# Designing a minibinder against a bacterial protein-glutamate O-methyltransferase

The target was a bacterial protein-glutamate O-methyltransferase, possibly just one domain of it, and the binder was a 94-residue helical protein.

Target sequence: MINTLAKQDLINRNYNHIYAHEMAHKSAGGQFAGAISIERNSEGIPVSGHVPIQMPTLNKKNPQQTIDHANTVIRAAMAPSDPSGQDYKVANQASQIKMQAQALKNKNQGKKLDVQA

Starting binder sequence: DDEEDEEFEELKQMAKAVLIMYLTGEEPADVLKQAKKLLRKIKKSGLGKNADKLIKKAKKLKRLIREGASDKEFIKEVFSFFKFLEAAIKKAKQ

Co-folded model of the target and the binder:
């Protein structure tokens, strides 16, 4: 009886913490965020959560679209109050894709300048 | 106490804001202004002597902003800052 009440309190505390973390990802990720999922151990205690975030792909015709998508992913990855190591990895991956899009944008502008010179 | 916990949470949010602003291409002057606010908040925090390494880390963030460091290098330094902050909070609560 006492152990059951303590277990339910632990379940509620873990759920609330994990859900708030994942809801921050989902809210900031907007259209790029999927559904929240929460993993439980064999005792039914929540132990982790996940929100899939659609990563940008390089849009060669419109690299600014890739940059804007990457910025959204960066904000989404860092949205929780306690970002995990995986969240930093996602932010870094989005930043790398953004850099590729930026370089392509600069190259396209350089080609226009070269023709003029 | 609850007031100190809110203060420590604010420090975390300010560090996140610096990182987000840097990675999303906010003007360097604006990012630097936010990093200066973070540094001031660390100095006034309840962390006391536990803040010495954080002060050094925040000053390094300011240098990296001025130098235009790569996003990868900046992320690494902010992640390190968070680890030191968590350790400093633990020590302050002991």

The site comprised two helical stretches of the target and the loop between them. The first stretch presented N71, I74, R75 and M78, the loop ran through P80, S81, D82 and P83, and the second stretch presented G85, Y88, N92, S95 and K98.

The starting binder met this surface with helices 1 and 4. On helix 1, K16 hydrogen-bonded to the backbone of target M78, A79 and P80, while L19 and I20 lay against M78. Binder L23 rested on target I74, and binder T24 on target N71 and R75. On helix 4, D71 hydrogen-bonded to target S95, I75 met target N92, and F79 and F82 leaned on target Y88.

Every structure and binding effect described here was computed, and none was measured. Each mutant was compared with its parent, the best design up to that point, and mutations always refer to the binder.

## The helical contact face

For the F82Y mutant, the predicted binding affinity declined. The parent's F82 had lain against target Y88, but with tyrosine there the binder could not be placed reliably. The only addition was a hydroxyl, which may have been crowded or left without a hydrogen-bond partner. Phenylalanine stayed.

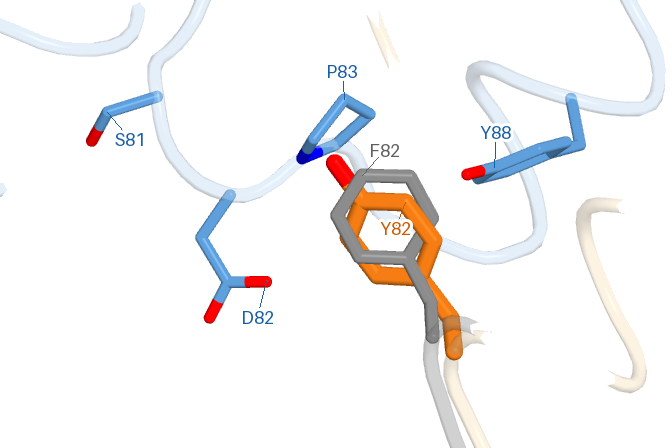
Binder mutation F82Y near target S81, D82, P83 and Y88, with the old side chain in gray, the new one in orange and target residues in blue. Each close-up shows one of several predicted models, with close polar atoms joined by dashes; the text follows the consensus of the predictions, so the two can differ.

The computed binding outlook for I20D/D71H was strongly negative. Binder I20 had covered target M78, and binder D71 had hydrogen-bonded to target S95, whereas the mutant had no dependable docking position. A carboxylate is a poor neighbor for methionine, and a histidine ring could have disrupted the bond to serine. Either might have been responsible, and both were dropped.

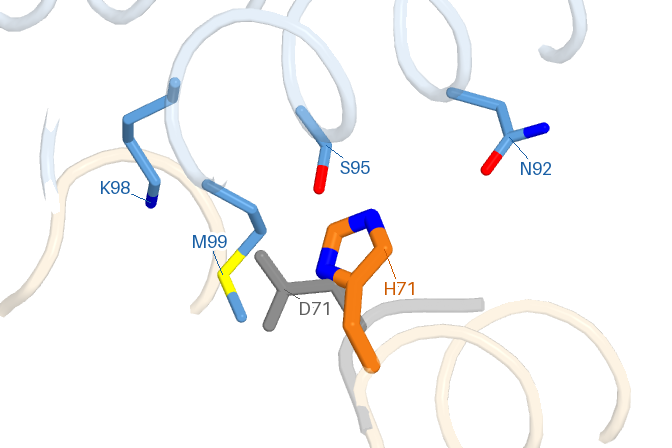
Binder mutation D71H, with the mutant laid onto the earlier design's pose, near target N92, S95, K98 and M99.

Mutant K72R preserved target binding in the prediction. Lysine had only grazed target N92, and arginine did the same. One long, positive side chain had replaced another without finding a new partner, so the starting design remained the parent.

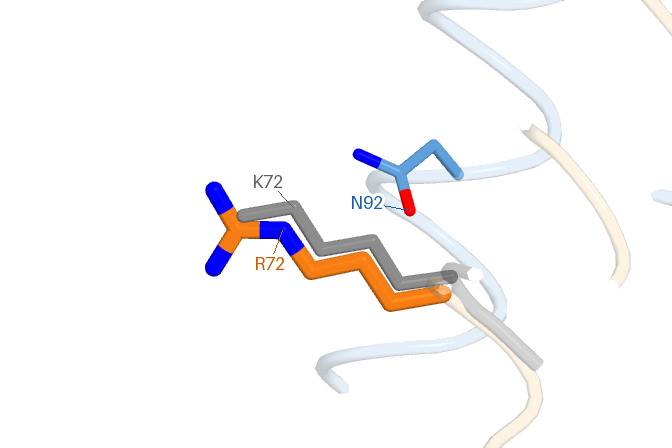
Binder mutation K72R beside target N92.

With I75V, the modelled affinity improved. Isoleucine had contacted target N92, while valine reached both N92 and Y88. Elsewhere, binder E9 gained a hydrogen bond to target S81, binder L23 met target A91, and binder T24 met target I74. Valine keeps the branched, nonpolar character with one carbon fewer, which probably let both helices settle more closely onto the target. I75V became the parent.

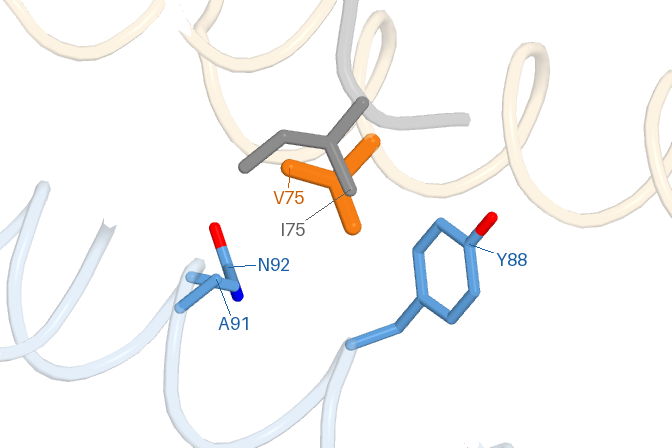
Binder mutation I75V among target Y88, A91 and N92.

## The rim of the site, from D82 to Q96

For K12R, the predicted outlook was negative. In the parent, K12 on helix 1 formed a salt bridge with target D82. Arginine lost that bridge and merely brushed target S81. Binder E86 also ceased to lie close to the like charge of D82, but any relief was evidently too little to compensate. Keeping the positive charge had not kept the ion pair, perhaps because the broader guanidinium group fitted differently. Lysine was retained.

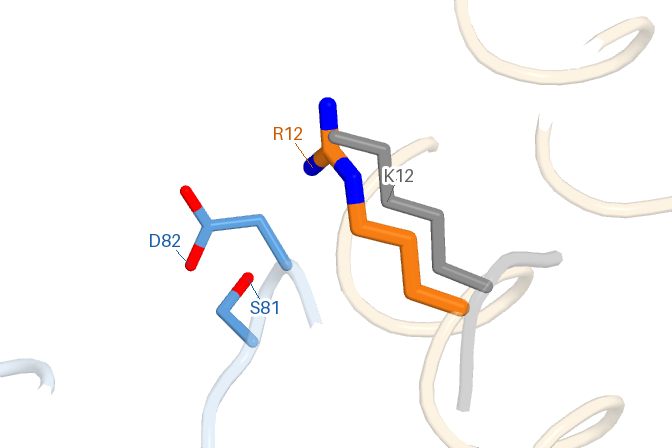
Binder mutation K12R near target S81 and D82.

Mutant K72S enhanced the computed binding. Where lysine had made only glancing contact with target N92, serine hydrogen-bonded to both N92 and Q96. These amides sit one turn apart on the target helix, and a short side chain with a hydroxyl appeared well placed to engage the pair, at little cost in lost flexibility. K72S joined I75V in the parent.

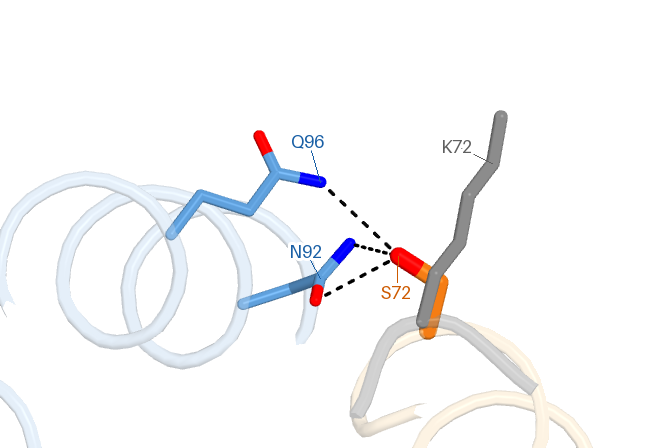
Binder mutation K72S facing target N92 and Q96.

For S72I, the predicted affinity fell sharply. Serine had bonded to target N92 and Q96, and without it no convincing complex emerged. Isoleucine cannot make those side-chain bonds, and it brings branched, nonpolar bulk close to the backbone. Since the longer but flexible lysine and arginine had both allowed docking, shape probably mattered as well as the missing hydroxyl. The mutation was discarded.

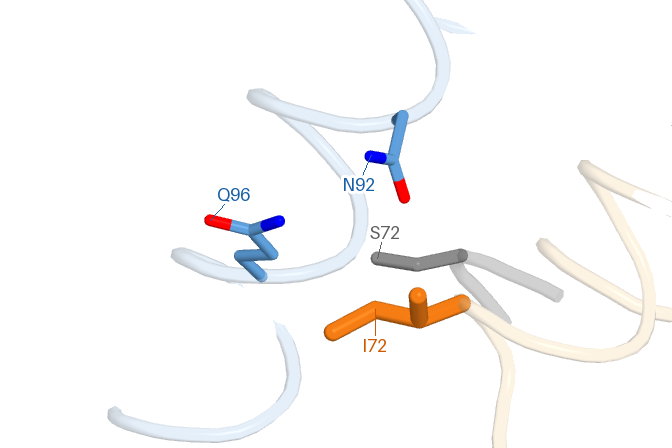
Binder mutation S72I facing target N92 and Q96.

The modelled outlook for T24F was strongly unfavorable. Binder T24 had fitted against target N71 and I74, but the phenylalanine mutant had no well-defined position on the target. The likeliest reading is that a space suited to threonine could not take an aromatic ring without pushing helix 1 away. Threonine stayed.

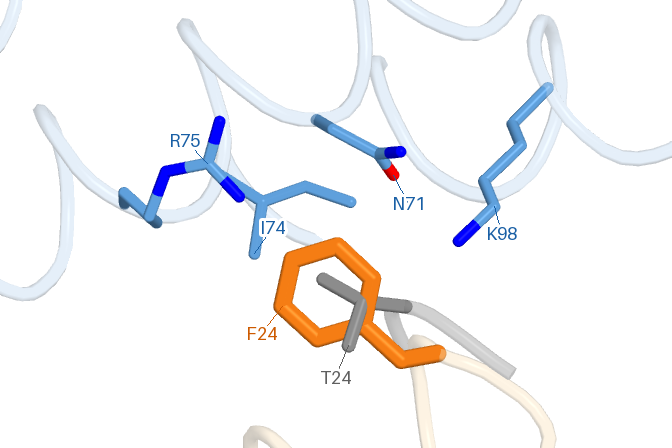
Binder mutation T24F near target N71, I74, R75 and K98.

Mutant S72A diminished the predicted binding. Both hydrogen bonds, to target N92 and Q96, disappeared, leaving only a faint contact with N92. Alanine is essentially serine without the hydroxyl, so this comparison suggested that the polar group itself contributed and that small size was not enough. The parent kept S72.

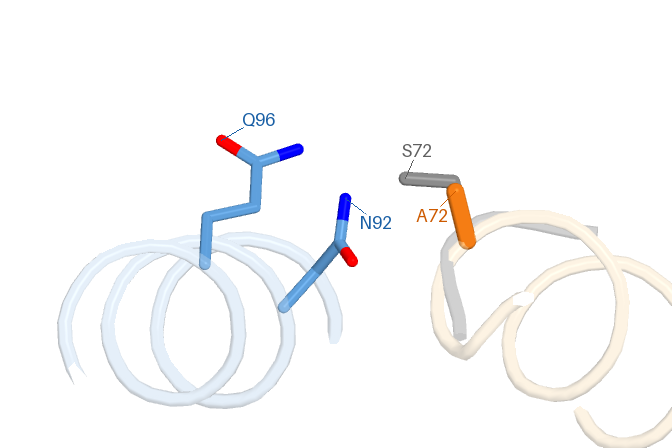
Binder mutation S72A beside target N92 and Q96.

## Around M78 and Y88

For the Q13E/F79Y mutant, the computed affinity rose. Binder Q13 had made no lasting target contact, and glutamate there only skimmed target S81. Binder Y79 lay against target G85 and Y88, just as phenylalanine had. Glycine leaves an open patch on a helix that suits a flat ring, and both residues supplied one. The contacts did not explain the gain, and neither mutation could be credited separately. Both were carried forward.

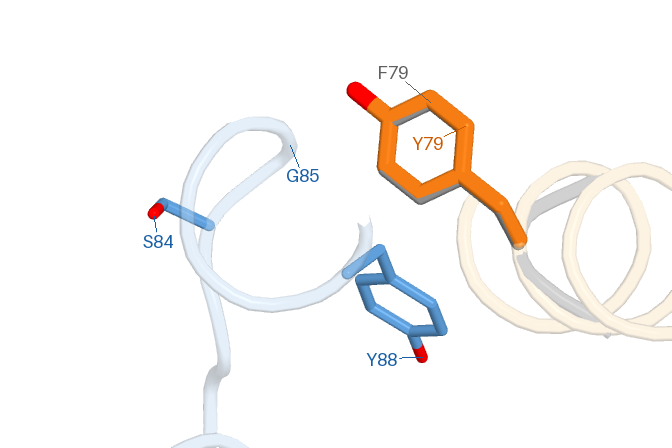
Binder mutation F79Y near target S84, G85 and Y88.

The predicted outlook for E13A/I20N was much poorer, and the binder shifted on the target. Alanine lost the light contact with target S81, and asparagine lay against target R75 where isoleucine had covered M78. Binder K16 lost its side-chain contact with M78 and its hydrogen bonds to the backbone of M78 and P80. In the new position, binder K12 met target S81 and binder D71 formed a salt bridge with target K98, but these did not make up the loss. Removing the nonpolar partner of M78 plausibly loosened helix 1, although E13A may have contributed. Neither mutation was kept.

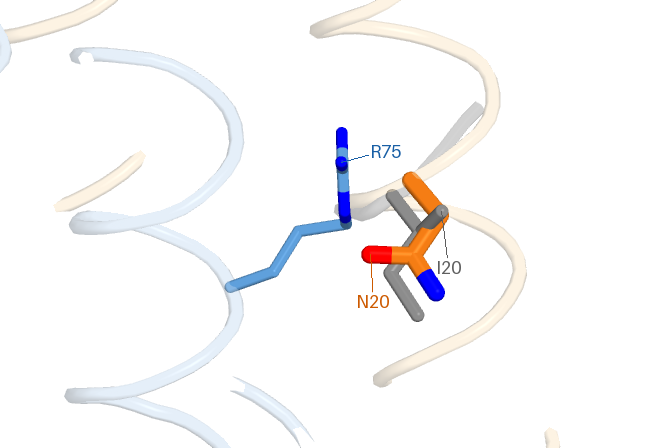
Binder mutation I20N near target R75, with the old binder laid onto the new pose.

Mutant K16R left the modelled binding about the same. Lysine had hydrogen-bonded to the backbone of target M78, A79 and P80 and lain against M78 and P83. Arginine bonded to the backbone of M78, P80 and S81 and rested along P80, S81 and P83. Carbonyls exposed at the end of a helix welcome a positive hydrogen-bond donor, and either residue seemed able to fill that role. With no clear gain, K16 remained.

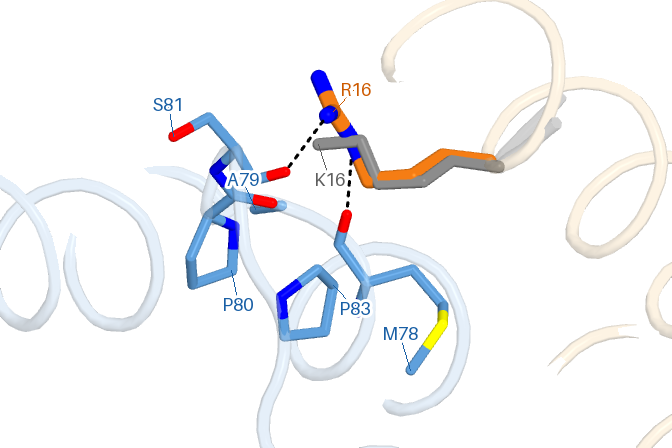
Binder mutation K16R beside target M78, A79, P80, S81 and P83.

For K56R, the predicted affinity held steady. This position lies on binder helix 3, away from the contact face, and neither side chain engaged the target consistently. The charge was also conserved, so there was little reason for the complex to respond. The parent was unchanged.

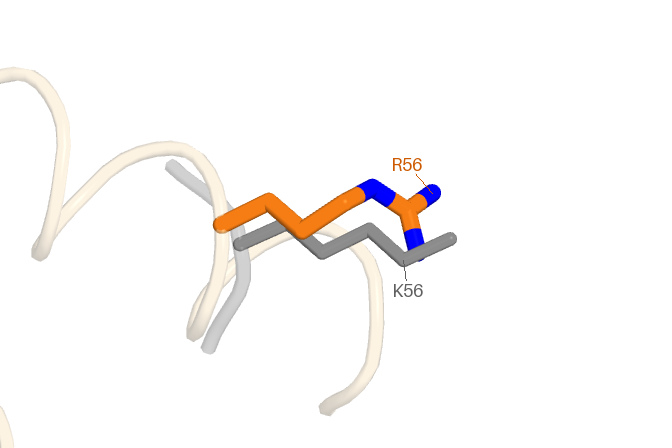
Binder mutation K56R, with no target residue close enough to be drawn.

The computed outlook for Y79W was unfavorable. Tryptophan kept the tyrosine's contacts with target G85 and Y88 and added one with S84. However, binder E86 now lay close to target D82, bringing two negative charges together. The larger ring may have nudged helix 4 into a less comfortable position, so touching more of the target brought no benefit. Tyrosine stayed.

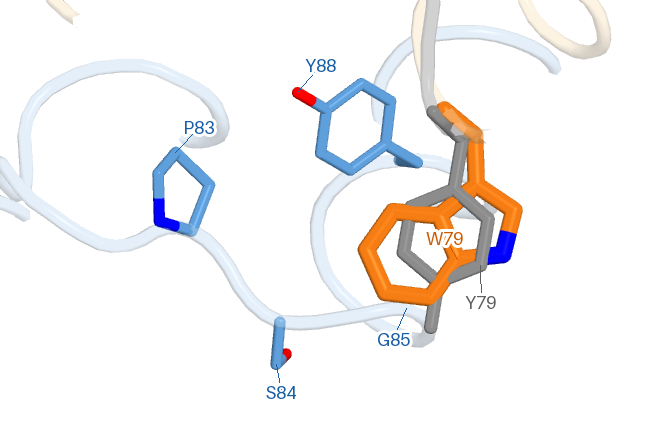
Binder mutation Y79W near target P83, S84, G85 and Y88.

## The D82 loop and the neighboring M78 patch

Mutant I20Q/E86R greatly diminished the predicted binding. In the parent, I20 covered target M78 and E86 lay at the fringe of target D82, but the mutant could not be docked with any certainty. Arginine might have been expected to suit the aspartate, while glutamine put a polar amide at a nonpolar contact. As with aspartate and asparagine, a polar residue at position 20 accompanied a large loss. That cast suspicion on I20Q, though each of those mutants carried a second change. Both mutations were dropped.

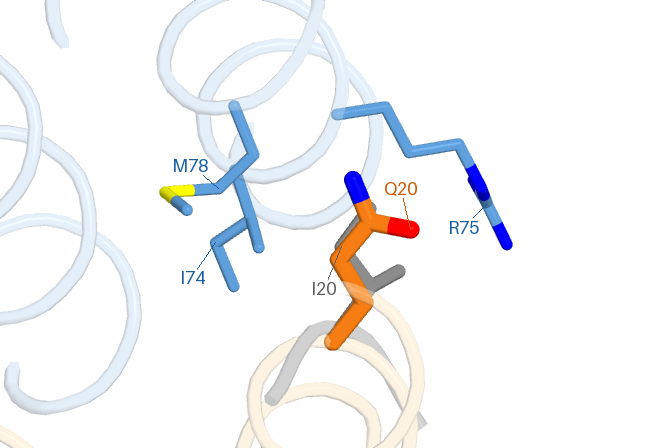
Binder mutation I20Q near target I74, R75 and M78.

For F82M/E86K, the modelled affinity improved. By this stage binder F82 rested against target D82 and P83, and methionine gave up those contacts for a light one with target Y88. Binder K86 lay against target D82 and formed a salt bridge with it, where glutamate had offered only a marginal contact of like charge. The charge reversal was an attractive explanation, but the flexible methionine may also have made room beside the loop, and the two were not tested apart. Both entered the parent.

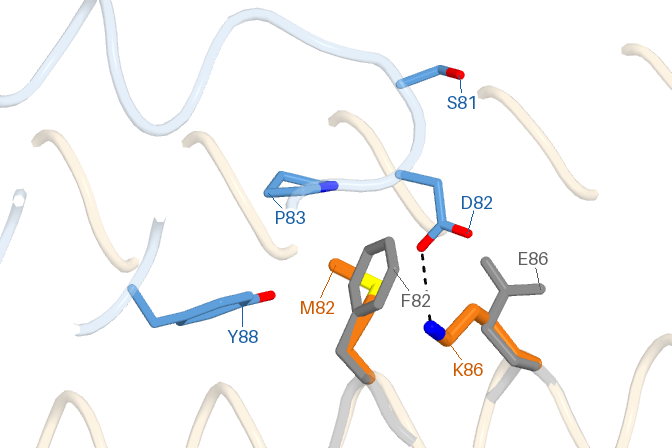
Binder mutations F82M and E86K near target S81, D82, P83 and Y88.

The predicted outlook for I20V was neutral. Valine lay against target M78 as isoleucine had, suggesting that this contact could spare a carbon provided the side chain remained nonpolar. It offered no clear advantage, and isoleucine was retained.

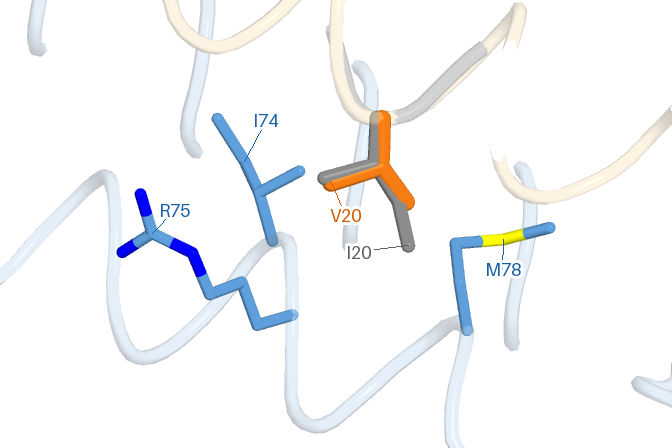
Binder mutation I20V near target I74, R75 and M78.

## The assembled interface

The best design was the F82M/E86K mutant, which carried Q13E/K72S/I75V/F79Y/F82M/E86K relative to the start. It was predicted to bind far better than the starting design, with a confidently modelled interface.

Final binder sequence: DDEEDEEFEELKEMAKAVLIMYLTGEEPADVLKQAKKLLRKIKKSGLGKNADKLIKKAKKLKRLIREGASDSEFVKEVYSFMKFLKAAIKKAKQ

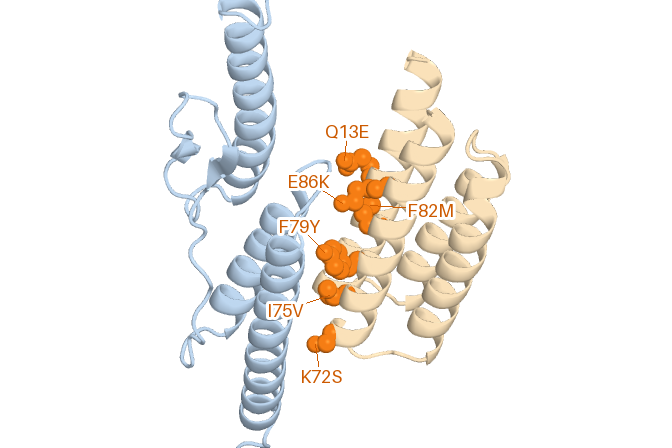
The whole final complex, with the target in pale blue, the binder in pale orange and the side chains that differ from the start as orange spheres.

## What this target wants

On binder helix 1, the predictions favored a positive donor at position 16, lysine or arginine, for the target backbone around M78 and P80. Beside it they favored nonpolar cover for target M78, with isoleucine or valine at position 20. Binder L19 and L23, never varied, extended that cover to target Y88, I74 and A91. Position 24 suited a compact threonine against target N71 and I74, and at position 12 lysine was preferred to arginine.

On helix 4, they favored serine at position 72 for target N92 and Q96, valine at 75 against target Y88 and N92, and a single aromatic ring at 79 over target G85 and Y88. Binder D71 kept its hydrogen bond to target S95. Near target D82, they favored lysine at 86 together with methionine at 82.

The predictions argued against extra bulk, in the form of phenylalanine at 24, tryptophan at 79 or tyrosine at 82, and against alanine or isoleucine at 72. Less directly, they also disfavored polar residues at 20 and a negative charge close to target D82.